# Reading a minibinder interface, substitution by substitution

The target is a DUF2487 family protein from Priestia.

Target sequence: MLKWNSSDVGIYLAQKEYIDTIIIPLHAVNFVDEVKKNSFLWENLIAITNEIEHRFKGRVMLCPPFTYHSKEPSVTARLEQWIEDFYDGEAKHILFLTSDKAWQQEQVKGSVVFVPFEMQETEKGKKEAIMIQVEKVTKSLLGMWK

Starting binder sequence: DDMLLLEEINKSAGKAGFFSATGNRELAKAYLARLREALARARRNPALYREYSEYFAFIEKRERSVGRALYGESS

This is the structural model for those sequences.
């Protein structure tokens, strides 16, 4: 698993030529409005990123989530330093994964894949919806690597 | 279909590289073999190889690197 822990980061640094794709989850938090939906979206984001890292283990590095308050100003400017660090670190590709529609109107250096979810009534429905998003992200990655 | 083949190739290459780098030679060998079989299938489709030329260049470089690490192959 290539996640943000000291063992996996050591592998990433030793294999940067081949681990050329950084995945940055982007998640807005709010503790007042639609809190249950917000936590549901977070759970789905984690499930999608874990499956993608598993499928593409050894090529992708799963970055710590970039977390911000839903009303926080200038979020894009704050993310910019993370982006610069990864490109300075010789990453070839950055993929952002988010259910926050605010990113549709932002220009970021990298690829943004939107993974919107509706609340699901069953665990089967939730798993099916997650896999639909996993396939969407997979197609985006393959297109990026063309 | 072609997309499923590209997914298998990327998965096999990445896991072969990962397990080779982390000392799991048995898993690394298994994924290298899967990669080579999938690459053989892809090579029978020149249009796919042209469309995904940078993708295949990256994959083949990694395949050679893992082959050198596991089997002492030259190239």
């Amino acid at each position: 698993m290539l996640k943000w822990n000291s063992s996996d980061v050591g592998i990433y640094l030793a294999q940067k030529e081949y681990i050329d794709t950084i995945i940055i989850p982007l998640h807005a938090v709010n503790f007042v409005d639609e809190v249950k939906k917000n936590s549901f979206l977070w759970e789905n984001l984690i499930a999608i990123t874990n499956e993608i890292e598993h499928r593409f283990k050894g090529r992708v590095m799963l970055c710590p989530p970039f977390t911000y308050h839903s009303k926080e100003p200038s979020v894009t400017a704050r993310l910019e330093q993370w982006i610069e660090d990864f490109y300075d670190g010789e990453a070839k590709h950055i993929l952002f994964l988010t259910s926050d529609k605010a990113w549709q109107q932002e220009q970021v250096k990298g690829s943004v894949v939107f993974v919107p979810f509706e609340m699901q009534e069953t665990e089967k429905g939730k798993k099916e919806a997650i896999m639909i998003q996993v396939e969407k992200v997979t197609k985006s990655l393959l297109g990026m690597w063309k | 279909d072609d997309m499923l083949l590209l997914e298998e190739i990327n998965k096999s290459a990445g896991k072969a590289g990962f397990f080779s780098a982390t000392g799991n030679r048995e898993l690394a060998k298994a994924y290298l073999a899967r990669l080579r079989e999938a690459l053989a299938r892809a090579r029978r489709n020149p249009a796919l190889y042209r469309e995904y030329s940078e993708y295949f260049a990256f994959i083949e470089k990694r395949e050679r690197s893992v082959g050198r690490a596991l089997y002492g192959e030259s190239s």

All structures and outcomes here are computed rather than measured, so every effect on binding is a prediction.

## 1. K to H at position 15

Binder K15 rests against target K57, and their backbones share a hydrogen bond. What happens with histidine here?

Result: The design ties by the score, and the starting sequence remains the incumbent. H15 still touches target K57 but loses the hydrogen bond, while binder M3 picks up target K139. That bond may be dispensable, or the new contact may offset it.

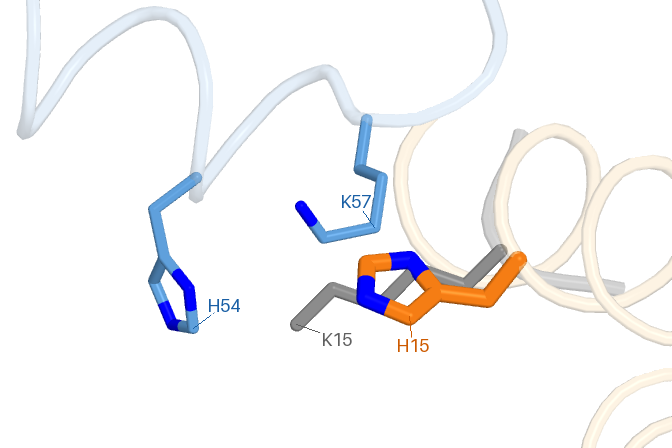
K to H at position 15 near target H54 and K57, with the old side chain gray, the new one orange and target residues blue. Dashes in these pictures mark polar contacts in a single prediction; a bond that most other predictions lack is treated as absent in the text.

## 2. K to E at position 61

Binder K61 forms a salt bridge with target E17. What does reversing its charge do?

Result: By the score, little changes, and the incumbent stays. Binder E61 loses the bridge and only grazes target Y18, suggesting that this charge pair contributes little.

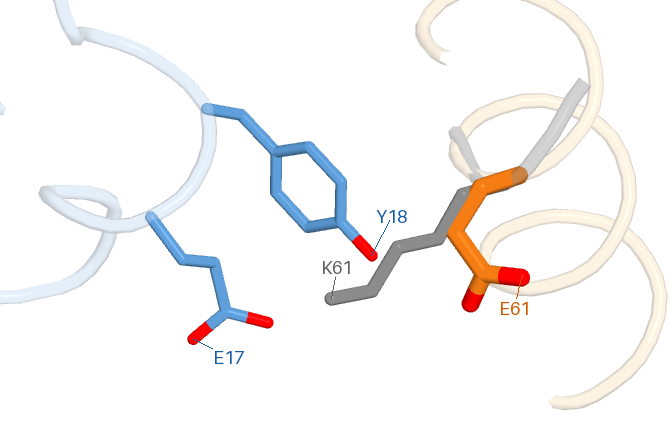
K to E at position 61, with target E17 and Y18.

## 3. A to M at position 21, K to Q at 61, R to H at 62

Binder A21 touches target Q15, and binder K61 pairs with target E17. Binder R62 lies against target Y18 and hydrogen-bonds to the backbone of target G58. How does replacing all three play out?

Result: This design is inferior by the score and is set aside. M21 and H62 keep the respective contacts with target Q15 and Y18, but the salt bridge and hydrogen bond disappear. Since the bridge was expendable in design 2, losing arginine's long reach is a plausible cause, though it is not isolated.

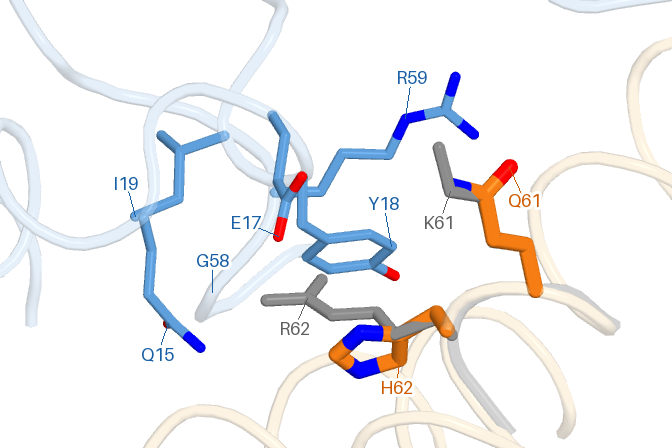
R to H at position 62 and K to Q at 61, near target E17, Y18 and G58.

## 4. K to W at position 11, G to E at 14, E to W at 51

Binder K11 brushes target R55, binder G14 just reaches target K57 and G58, and binder E51 makes a salt bridge with target K146. What do bulkier residues bring?

Result: The design is far inferior by the score, so the incumbent holds. W11 meets target H54 and K57, E14 presses on target K57 and G58, and W51 touches target K146 without a bridge. Crowding at position 14 or the lost charge pair could be responsible.

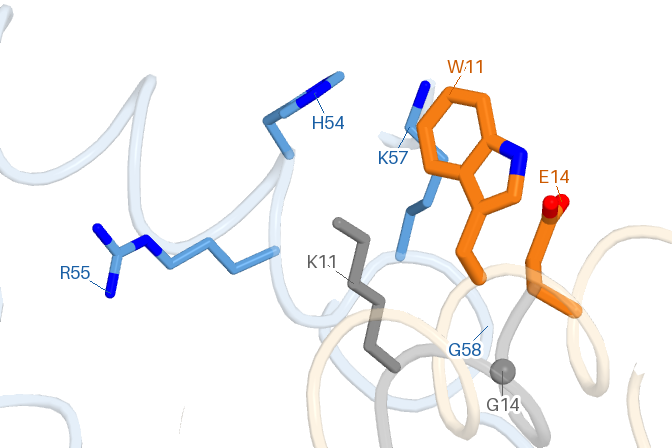
G to E at position 14 and K to W at 11, with target H54, R55, K57 and G58.

## 5. K to E at position 11

Binder K11 makes only glancing contact with target R55. Does its charge matter?

Result: Superior by the score, this design becomes the incumbent, and E11 is carried forward. It too only skims target R55, and binder E7 loses its salt bridge to that arginine, so the contacts alone do not explain the gain. Removing a positive charge near the target's basic stretch of R55, K57 and R59 may ease repulsion.

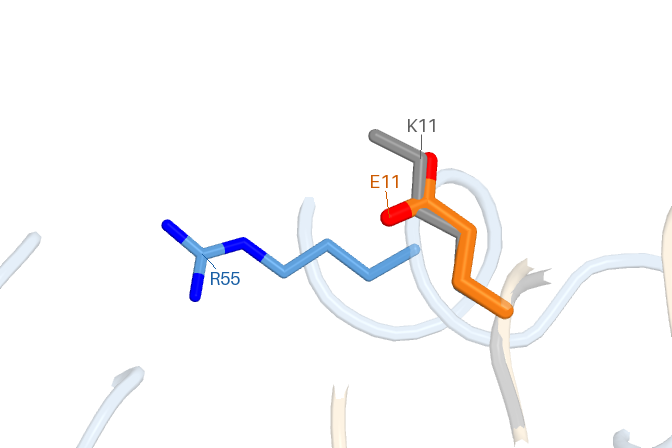
K to E at position 11, beside target R55.

## 6. F to W at position 18

Binder F18 nestles among target L2, I11 and K57. How does a larger ring fare?

Result: It is level with the incumbent by the score, and F18 stays. W18 keeps target I11 and K57 while trading L2 for D8. The site seems to accept either aromatic side chain.

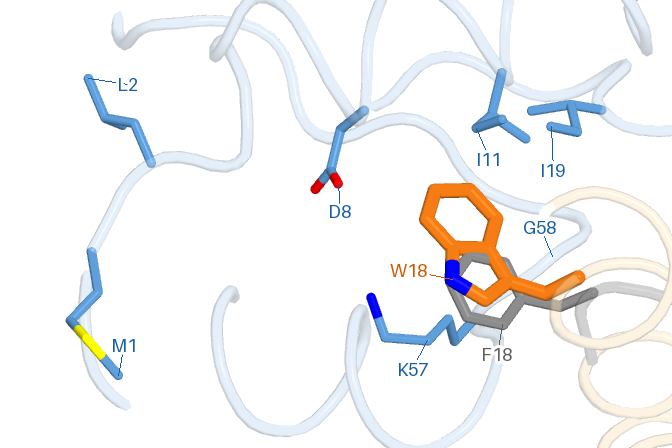
F to W at position 18, among target L2, D8, I11 and K57.

## 7. N to A at position 10, G to A at 14, A to Y at 21

Along the binder's first helix, N10 touches target F56 and W145, G14 skims target K57 and G58, and A21 meets target Q15. What comes of two alanines and a tyrosine?

Result: The design is superior by the score, and all three substitutions join E11 in the new incumbent. A10 keeps both aromatic partners, binder A14 fits against target F56, G58 and R59, and Y21 spreads over target I11, A14 and Q15. Binder E7 also regains its bridge to target R55.

Alanine favors a helix more than asparagine or glycine does, and tyrosine covers more surface than alanine. Either effect could help, but no single substitution can take the credit.

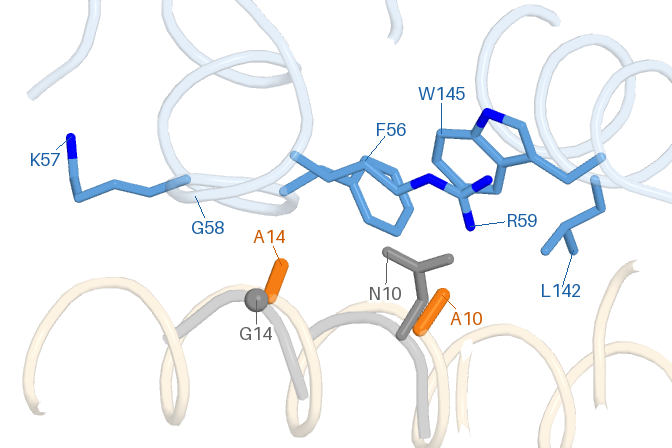
N to A at position 10 and G to A at 14, near target F56, G58, R59 and W145.

## 8. A to V at position 14, F to R at 18, F to L at 58

Binder A14 sits on target F56, G58 and R59. Binder F18 contacts target L2, I11, K57 and G58, while binder F58 contacts target Y18, D20 and R59. What if the alanine grows and both rings go?

Result: By the score, the design is far inferior, and nothing is kept. V14 adds target K57, and L58 loses target D20. R18 retains only target K57, a like charge. Swapping hydrophobic packing for repulsion probably hurts, though the branched valine or smaller leucine may share the blame.

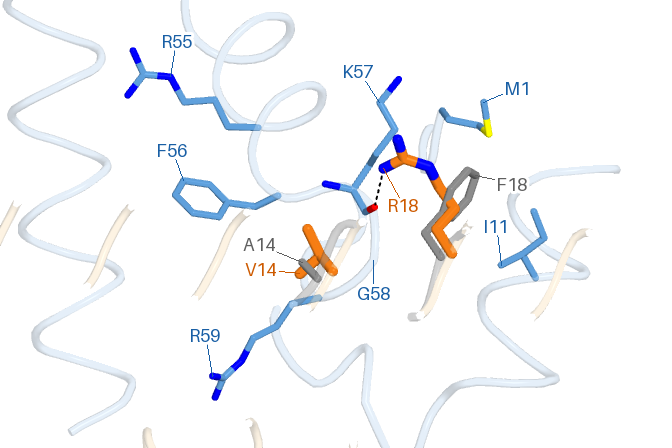
A to V at position 14 and F to R at 18, near target I11, F56, K57 and G58.

## 9. K to Y at position 15

Binder K15 now leans on target R55 and still bonds to the backbone of target K57. How does tyrosine compare?

Result: It is inferior by the score, so K15 remains. Y15 gives up both contacts and only brushes target M1. Binder E7, A10 and E11 also lose interactions. As histidine was tolerated earlier without the backbone bond, this wider loosening seems the likelier cause.

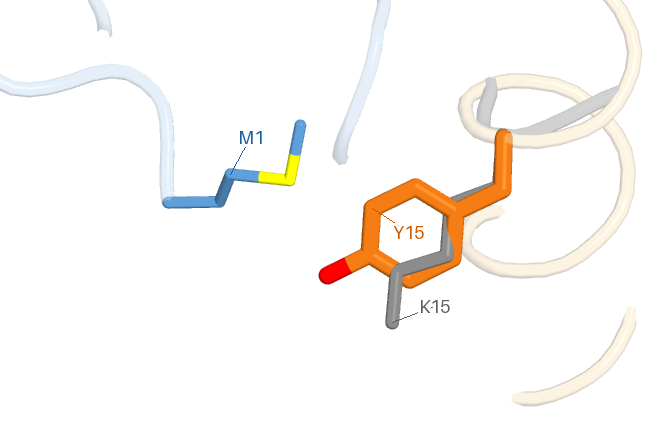
K to Y at position 15 near target M1, with the old binder overlaid on the new pose.

## 10. L to I at position 6

Binder L6 lies against target L142. What difference does an isomer make?

Result: The design is far inferior by the score, and L6 stays. The binder shifts, with M3 and I6 both leaving target L142 for R55. Binder E7 loses its salt bridge and ends up near the like-charged target E51. Isoleucine branches closer to the backbone, so the site may depend on shape as well as hydrophobicity.

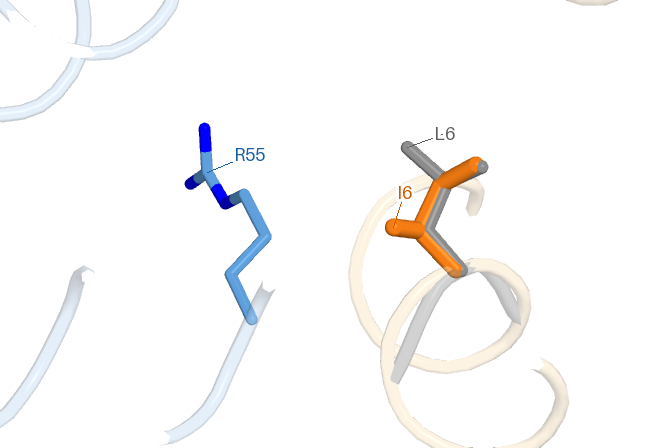
L to I at position 6 near target R55, with the old binder overlaid on the new pose.

## 11. A to V at position 10

Binder A10 faces target F56 and W145. How do these rings respond to a larger neighbor?

Result: The design is comparable by the score, leaving the incumbent in place. V10 touches both rings, although binder A14 loses target F56 and binder E7 loses its bridge. Either small nonpolar residue appears to suit position 10.

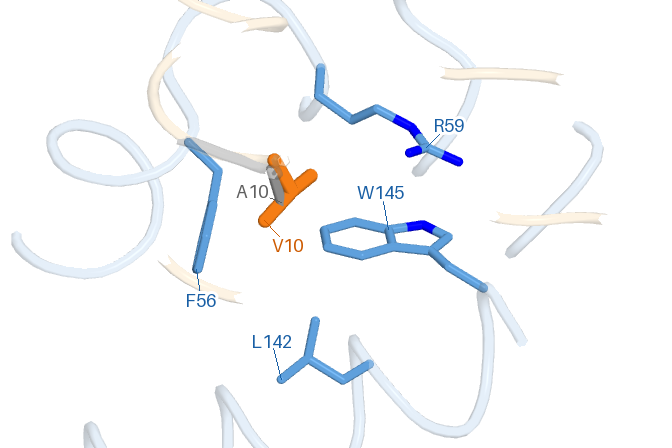
A to V at position 10, with target F56, R59, L142 and W145.

## 12. S to D at position 65

Binder S65 scarcely reaches target Y18. What does aspartate do here?

Result: It ties by the score and is not adopted. D65 lies against target Y18 and hydrogen-bonds to it, but also approaches the negative target E17. Attraction and repulsion may cancel.

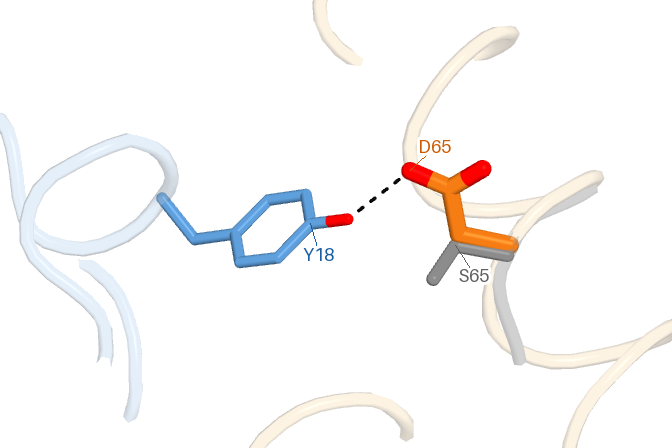
S to D at position 65, beside target Y18.

## 13. M to F at position 3, E to M at 11, S to T at 53

Binder M3 contacts target L142, binder E11 rests on target R55, and binder S53 grazes target K146. What is the effect of changing them together?

Result: The incumbent stays, as the two are about even by the score. F3 only skims target L142, M11 moves to target F56, and T53 remains peripheral. This fits the idea that losing lysine at position 11 matters more than gaining an acid, though the other substitutions blur the comparison.

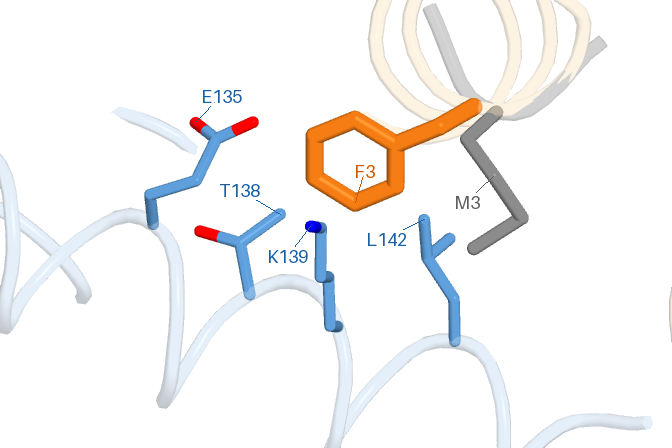
M to F at position 3, with target E135, T138, K139 and L142.

## 14. A to L at position 38

Binder A38, in the second helix, has no lasting contact with the target. Does leucine change anything?

Result: The design is essentially unchanged by the score, and A38 is retained. L38 also stays clear of the target, which probably explains the tie.

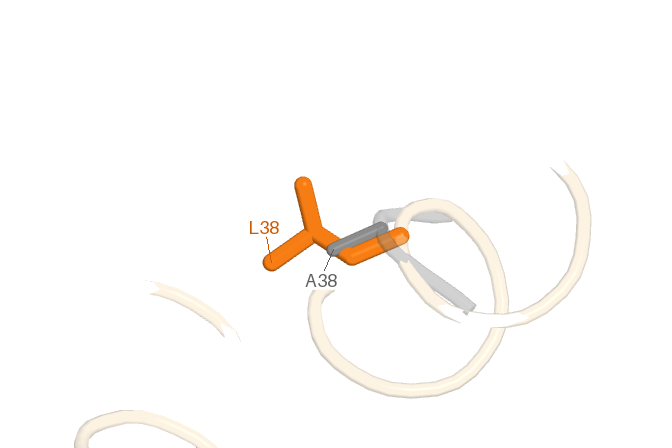
A to L at position 38, with no target residue near enough to draw.

## 15. A to V at position 14, T to E at 22, E to K at 54

Binder A14 contacts target F56, G58 and R59, binder T22 brushes target I11, and binder E54 shares a backbone hydrogen bond with target K146. How does this combination fare?

Result: Far inferior by the score, it is dropped. The binder shifts, leaving V14 on target K57 and pulling M3 and L6 off target L142. E22 has no stable partner, while K54 meets target W145 and K146. V14 also appears in design 8, which suggests limited room there, although neither design tests it alone.

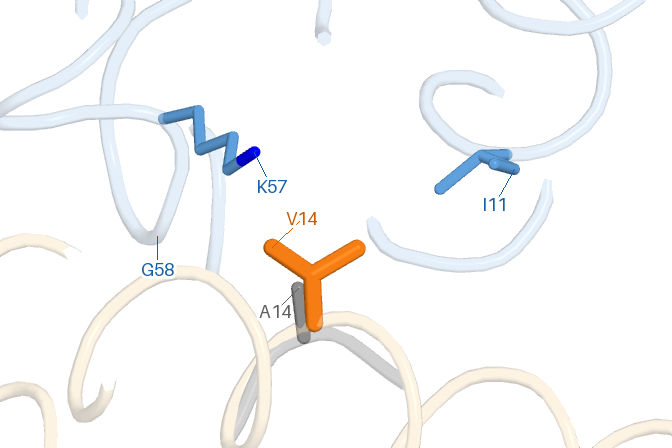
A to V at position 14 near target I11, K57 and G58, with the old binder overlaid on the new pose.

## 16. E to G at position 54

Binder E54 bonds to target K146, backbone to backbone. What happens without its side chain?

Result: The design matches the incumbent by the score, and E54 stays. G54 makes the same bond, so the side chain apparently adds little.

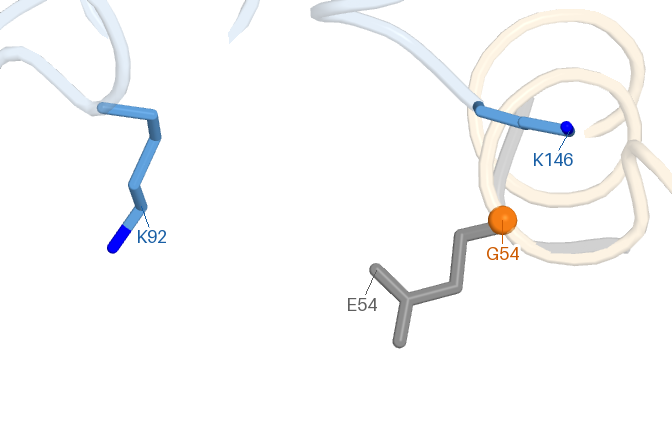
E to G at position 54, with target K92 and K146.

## 17. F to W at position 58

Binder F58 lies against target Y18, D20 and R59. What does tryptophan make of this site?

Result: The two are on a par by the score, so F58 remains. W58 keeps target Y18 and R59 and hydrogen-bonds to that tyrosine's backbone, but loses target D20. Contacts lost along the binder's first helix may offset the new bond.

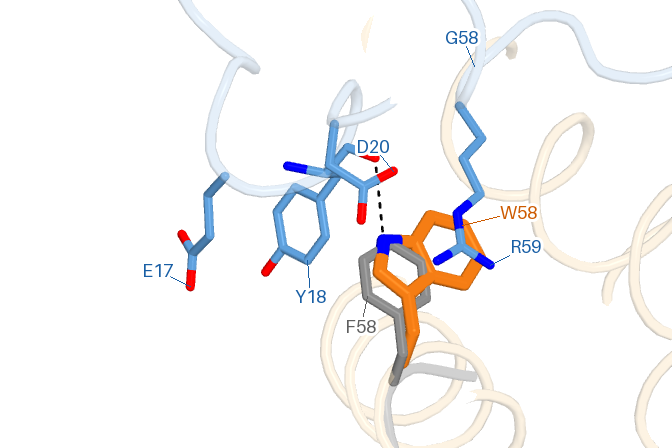
F to W at position 58, near target Y18, D20 and R59.

## What this target wants

The best overall is design 7, far superior to the start by the score. It carries N to A at position 10, K to E at 11, G to A at 14 and A to Y at 21, and its interface is predicted with confidence.

Final binder sequence: DDMLLLEEIAESAAKAGFFSYTGNRELAKAYLARLREALARARRNPALYREYSEYFAFIEKRERSVGRALYGESS

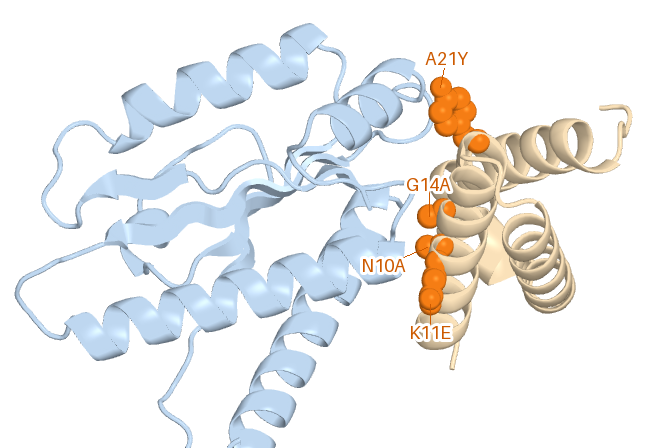
The final complex, with the target pale blue, the binder pale orange and side chains that differ from the start as orange spheres.

The predictions favor a first helix with a closely fitted nonpolar face. That means leucine at binder position 6 against target L142, alanine or valine at 10 against target F56 and W145, and alanine at 14 over target G58. Aromatic residues at binder positions 18 and 21 cover the patch around target I11. Near target R55, they favor glutamate over lysine at binder position 11, while lysine suits 15.

The binder's later helices complete the modelled interface. Binder E51 pairs with target K146, and binder Y55 lies along target W145 and K146, bonding to their backbone. An aromatic ring at binder position 58 and arginine at 62 both meet target Y18. Binder positions 38, 54, 61 and 65 tolerate the single substitutions tried.

The predictions argue against isoleucine at binder position 6 and tyrosine at 15. They also disfavor designs with valine or glutamate at 14, arginine at 18 or histidine at 62, though that evidence comes only from combined substitutions.